The starting design is a nanobody set against a PadR family transcriptional regulator from a Candidatus Bathyarchaeota archaeon.

Target: MDLLILVEISRTPLISGYDIIVAFQRKFNLFISPGTVYSTLYRLERDGLIRGEERKRKRVYILTSKGEEFVRRISILQENFNFILSKILVKAR

Starting nanobody: QVQLVETGGGLVQPGGSLRLSCTASGFSIRGKAATWYRQAPGKQRELVAVILGLTGTTNYTDSVRGRFTISRDNTKNMVYLQMNSLKPEDTAVYYCNVEGVSSWGQGTQVTVSS

Numbering runs sequentially along each chain, without an antibody scheme. All structures and binding outcomes here are computed, and none has been measured.

The nanobody leans mostly on CDR2. Its V50, L52, T57 and N59 cover a patch around the target's P13, L14 and I62, while G53, L54 and T55 hydrogen-bond to E68 on a target helix. E99 in CDR3 meets the target's T64 and S65, and framework residues Y37 and L47 touch the target's E53 and L14, respectively.

Each candidate edits the nanobody and is compared with the parent, the best design so far.

## Candidate 1: V50L

What does V50L, one extra carbon in CDR2, do?

Result: Predicted affinity is far lower. The valine rests against the target's L14 and I62, and with leucine no reliable pose emerges. The space may be too tight for a longer side chain.

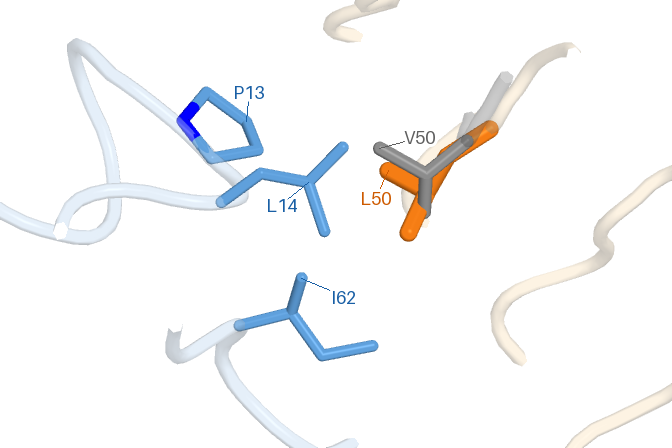
V50L beside target P13, L14 and I62, with the old side chain gray, the new one orange and target residues blue. Dashes in these pictures mark polar contacts in a single prediction; the text counts only contacts that most of the models share.

## Candidate 2: G53H and E99T

How do G53H in CDR2 and E99T in CDR3 fare together?

Result: Computed binding drops sharply, leaving no dependable pose. In the parent, G53's backbone bonds to target E68 and E99 bonds to target S65. Crowding the first or shortening the second could be responsible.

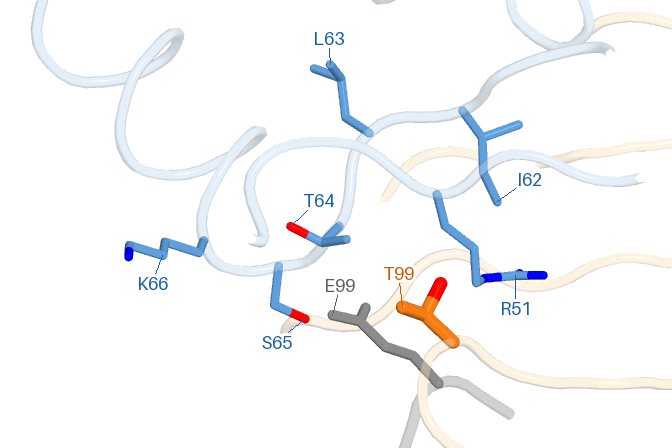
E99T near target R51, T64 and S65.

## Candidate 3: V50G and T58K

What happens in CDR2 with V50G and T58K?

Result: The pair is predicted to impair binding. Glycine only grazes the target's L14 and I62, and position 58 stays marginal. The binder's L52 gains contact with target I62 and L63, and its T61 bonds to target R55, but T55 loses its side-chain bond to target E68. Lost hydrophobic packing is a plausible cause.

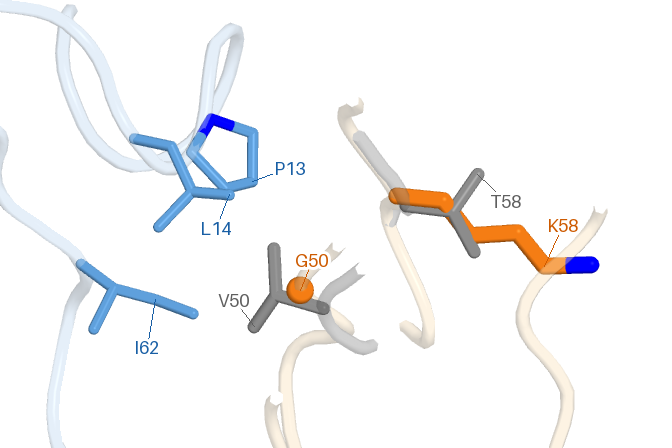
V50G and T58K with target P13, L14 and I62.

## Candidate 4: L52P

What comes of putting a ring into CDR2 with L52P?

Result: The edit is computed to be strongly unfavorable. Leucine lies against the target's S10, P13 and E68, whereas the proline variant cannot be placed confidently. Proline may shorten the reach and distort the loop.

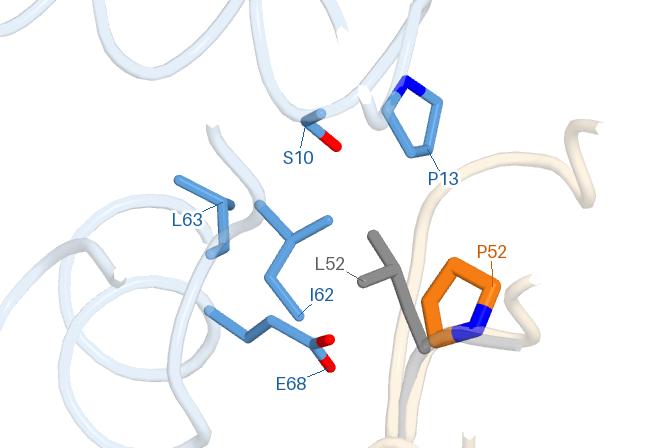
L52P among target S10, P13 and E68.

## Candidate 5: L52M and T57V

How does CDR2 respond to L52M with T57V?

Result: Computed binding goes up, and this becomes the parent. Methionine keeps the target's P13 and E68, gives up S10, and reaches I62 and L63. Its flexible chain probably suits this hydrophobic recess. Valine contacts target P13 as threonine did, and this candidate cannot divide the credit.

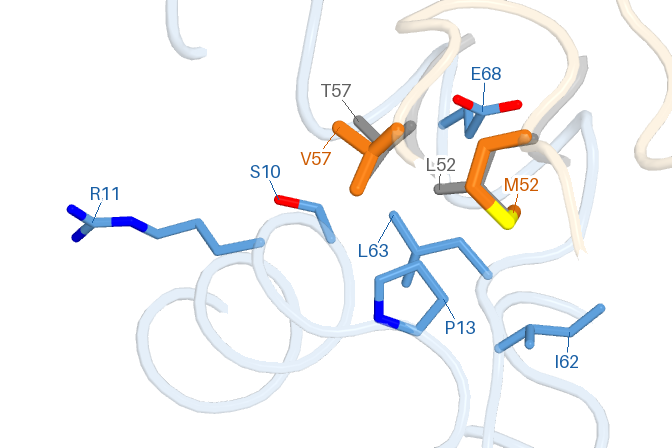
L52M and T57V with target P13, I62, L63 and E68.

## Candidate 6: A33Y and G56L

What follows from two larger side chains, A33Y in CDR1 and G56L in CDR2?

Result: Predicted affinity is higher, so both edits carry forward. Alanine only brushed the target's I62, while tyrosine presses on I62 and T64 and hydrogen-bonds to R51. Position 56 has no lasting contact either way, which suggests, without proving, that tyrosine drives the gain.

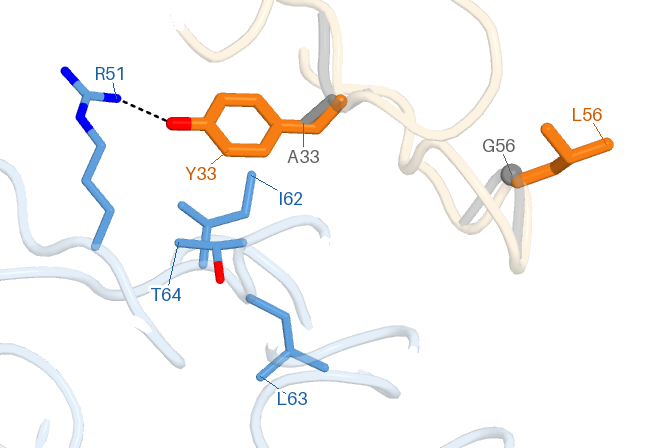
A33Y and G56L, with target R51, I62 and T64.

## Candidate 7: G31M and Y33D

What is the effect of G31M and Y33D in CDR1?

Result: They are predicted to impair binding severely, and the pose becomes uncertain. G31 hardly met the target, but Y33 covered its I62 and T64. Charged aspartate may suit that surface poorly, though methionine could also contribute.

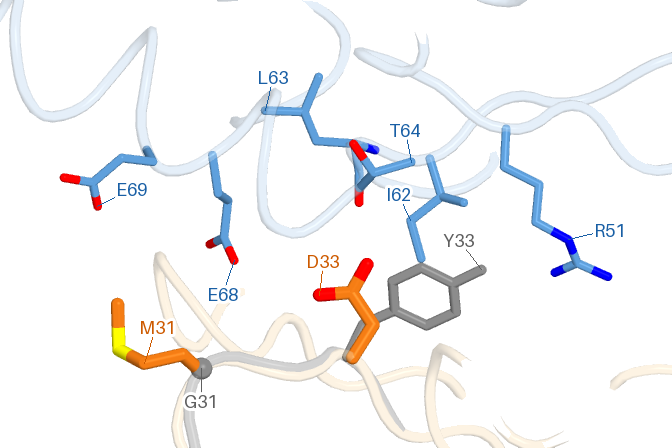
Y33D and G31M laid onto the earlier design's pose, near target R51, I62, T64 and E68.

## Candidate 8: L54Y and E99L

Where do L54Y in CDR2 and E99L in CDR3 lead?

Result: Computed binding falls steeply, with no convincing pose. L54 had lain against target E68. Tyrosine adds bulk there, while leucine at 99 cannot form glutamate's side-chain bonds to target S65. Either could matter.

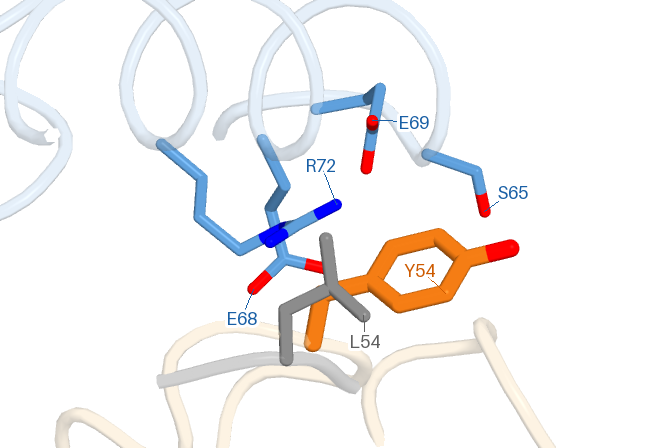
L54Y beside target S65, E68, E69 and R72.

## Candidate 9: Y33F and N59Y

How do Y33F in CDR1 and N59Y in CDR2 compare with the parent?

Result: Predicted affinity is much lower, and no trustworthy pose is found. Phenylalanine lacks the hydroxyl that bonded to target R51. Tyrosine at 59 replaces a compact amide that bonded to the backbone of target P13. The effects cannot be separated.

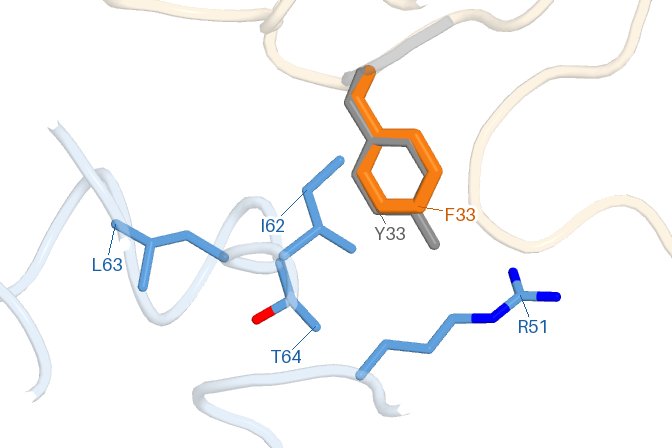
Y33F with target R51, I62 and T64.

## Candidate 10: Y33F and E99I

What if Y33F is paired with E99I in CDR3?

Result: This combination is computed to be highly unfavorable, again without a settled pose. The edits remove the groups that bonded to the target's R51 and S65. Phenylalanine is never tried alone, so its share is unknown.

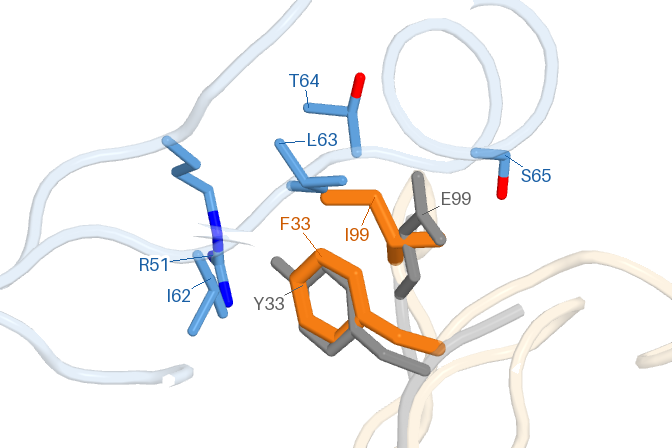
Y33F and E99I with target R51, I62, T64 and S65.

## Candidate 11: E99S

What does a small polar residue do in CDR3, with E99S alone?

Result: Computed binding goes down a long way. Serine loses steady contact with the target's T64 and S65. The binder's G31 backbone picks up a bond to S65, but Y37 and N59 lose their packing on target E53 and P13. Polarity without glutamate's reach appears insufficient.

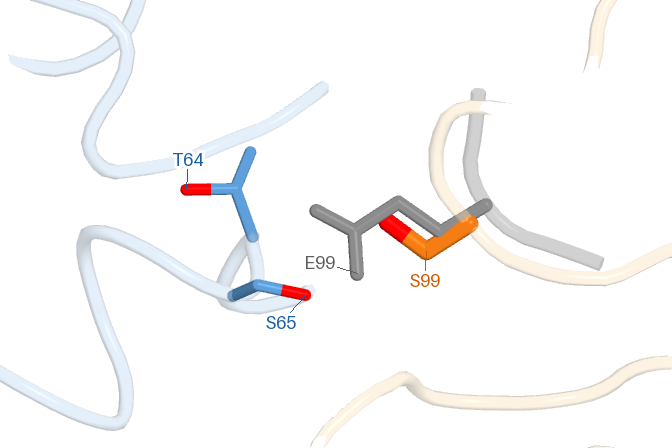
E99S beside target T64 and S65.

## Candidate 12: G31R and V57I

What changes with G31R in CDR1 and V57I in CDR2?

Result: Predicted affinity is about the same, and the parent stays. Arginine only skims the target's S65, E68 and E69, despite the opposite charge of the glutamates. Isoleucine sits on target P13 as valine did, while the binder's N59 loses its packing there.

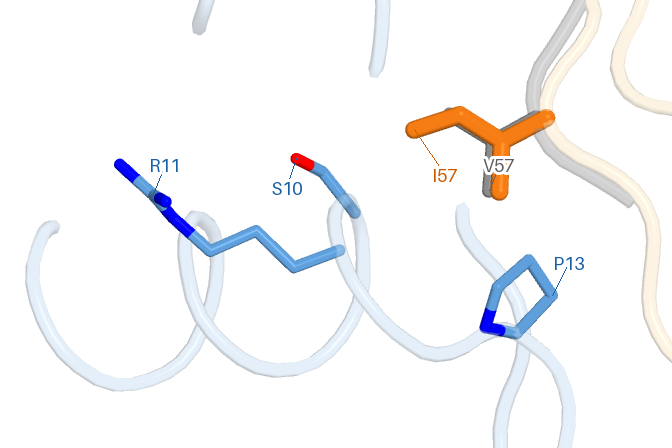
V57I with target S10, R11 and P13.

## Candidate 13: Y33P

What does proline do in CDR1, with Y33P?

Result: The edit is predicted to improve binding and becomes the parent. Proline keeps contact with target I62, trades T64 for S65, and gives up the bond to R51, so that bond is dispensable. A compact fit or a stiffer loop may help, but the contacts alone don't explain the gain.

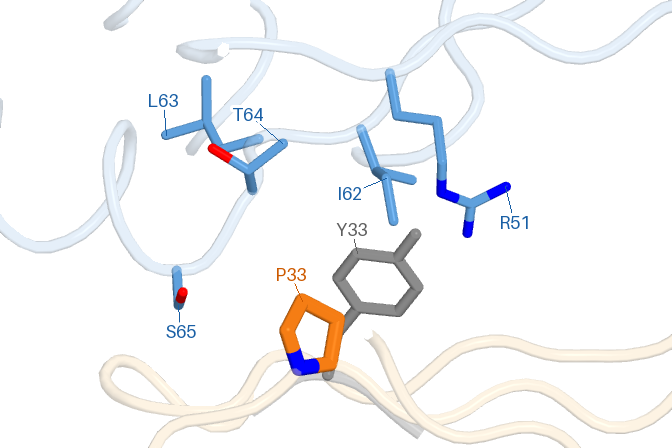
Y33P with target R51, I62, T64 and S65.

## Candidate 14: V50Y and M52I

How do V50Y and M52I play out in CDR2?

Result: Predicted affinity plunges, and the model finds no firm pose. Tyrosine may overfill valine's place against target L14 and I62, while branched isoleucine may miss methionine's path to L63.

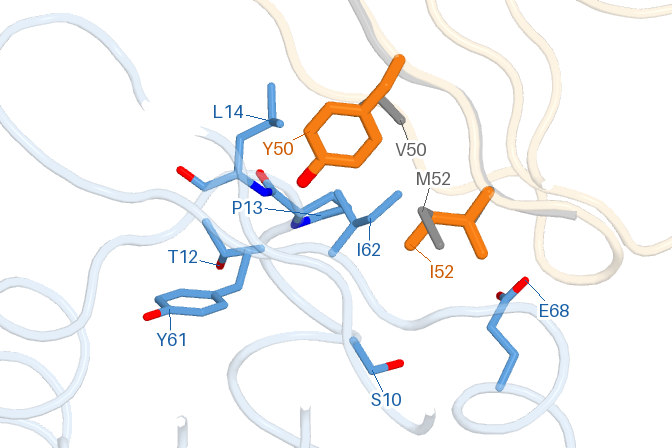
M52I and V50Y laid onto the earlier design's pose, near target P13, L14, I62 and E68.

## Candidate 15: M52L and T55S

What do the conservative CDR2 edits M52L and T55S bring?

Result: Computed binding goes down. Serine preserves threonine's hydrogen bonds to target E68. Leucine holds the target's P13 and E68 but loses I62 and L63, making it the likelier cause.

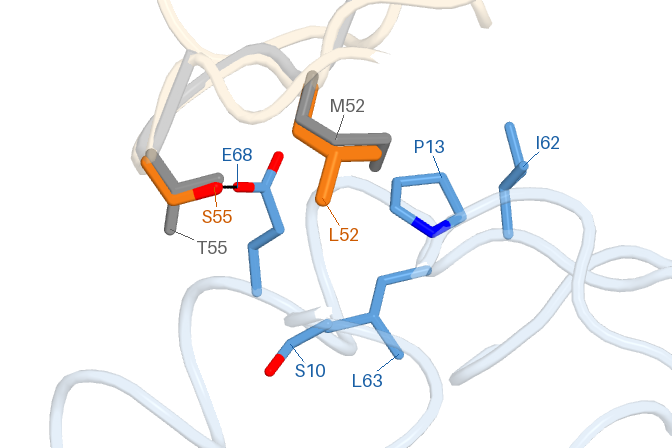
M52L and T55S with target P13, I62, L63 and E68.

## Candidate 16: E99R

What happens when E99R reverses a charge in CDR3?

Result: The swap is predicted to impair binding heavily, with no credible pose. Arginine is long, but it cannot accept hydrogen bonds from target S65 as glutamate can. The target's nearby R51 might also repel it.

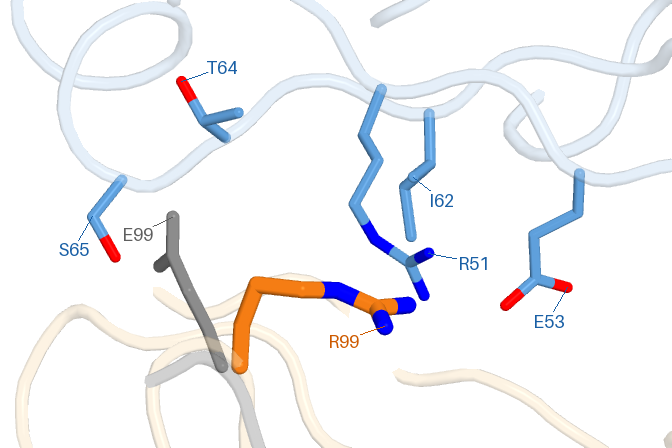
E99R near target R51, T64 and S65.

## Candidate 17: G53L and E99Y

How does the design take G53L in CDR2 with E99Y in CDR3?

Result: Predicted affinity is far lower, and the placement is unresolved. Leucine may disturb the turn that bonds to target E68, and tyrosine is a bulky substitute for glutamate at target S65. Neither edit is isolated.

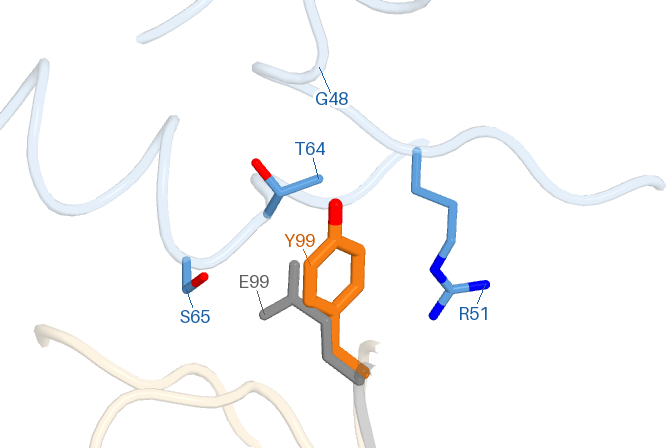
E99Y laid onto the earlier design's pose, near target R51, T64 and S65.

## Candidate 18: M52L

What does M52L do by itself in CDR2?

Result: It is computed to be unfavorable. Contact with the target's I62 and L63 again disappears, while P13 and E68 remain. This isolates methionine's advantage, which probably comes from its longer, unbranched reach.

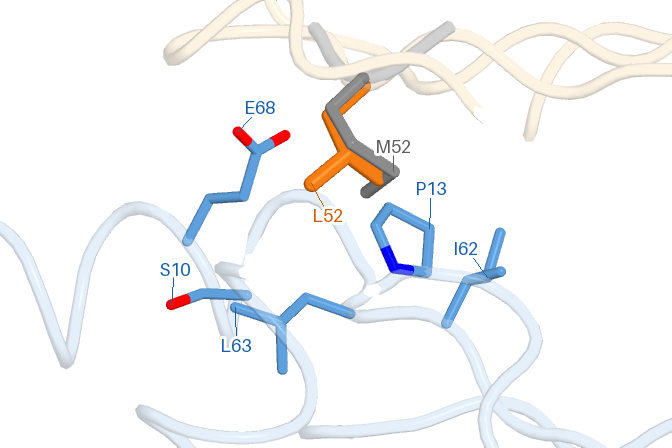
M52L with target P13, I62, L63 and E68.

## What the target wants

The best design is candidate 13, which carries A33P, L52M, G56L and T57V. Its predicted binding is far better than the start's, and its modelled interface is confident.

Final nanobody: QVQLVETGGGLVQPGGSLRLSCTASGFSIRGKPATWYRQAPGKQRELVAVIMGLTLVTNYTDSVRGRFTISRDNTKNMVYLQMNSLKPEDTAVYYCNVEGVSSWGQGTQVTVSS

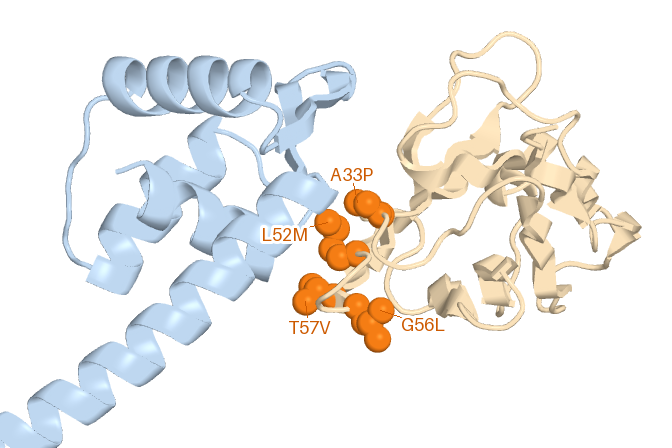
The final complex, with the target pale blue, the binder pale orange and side chains that differ from the start as orange spheres.

The predictions favor closely fitted hydrophobic side chains over the target's P13, L14, I62 and L63. That means valine at binder position 50, methionine at 52 and proline at 33. Valine and isoleucine both appear acceptable at 57, and the value of L56 remains unclear.

They also favor keeping the polar anchors: binder positions 53 to 55 around target E68, N59 at the backbone of target P13, and above all E99 at target S65. In the framework, Y37 and T61 bond to the target's E53 and R55 and L47 covers its L14, though none was edited.

The changes to avoid, by these predictions, are replacing E99, resizing V50, and putting leucine or proline at 52. Extra bulk at 53, 54 or 59 also looks risky, although it was only tried alongside other edits.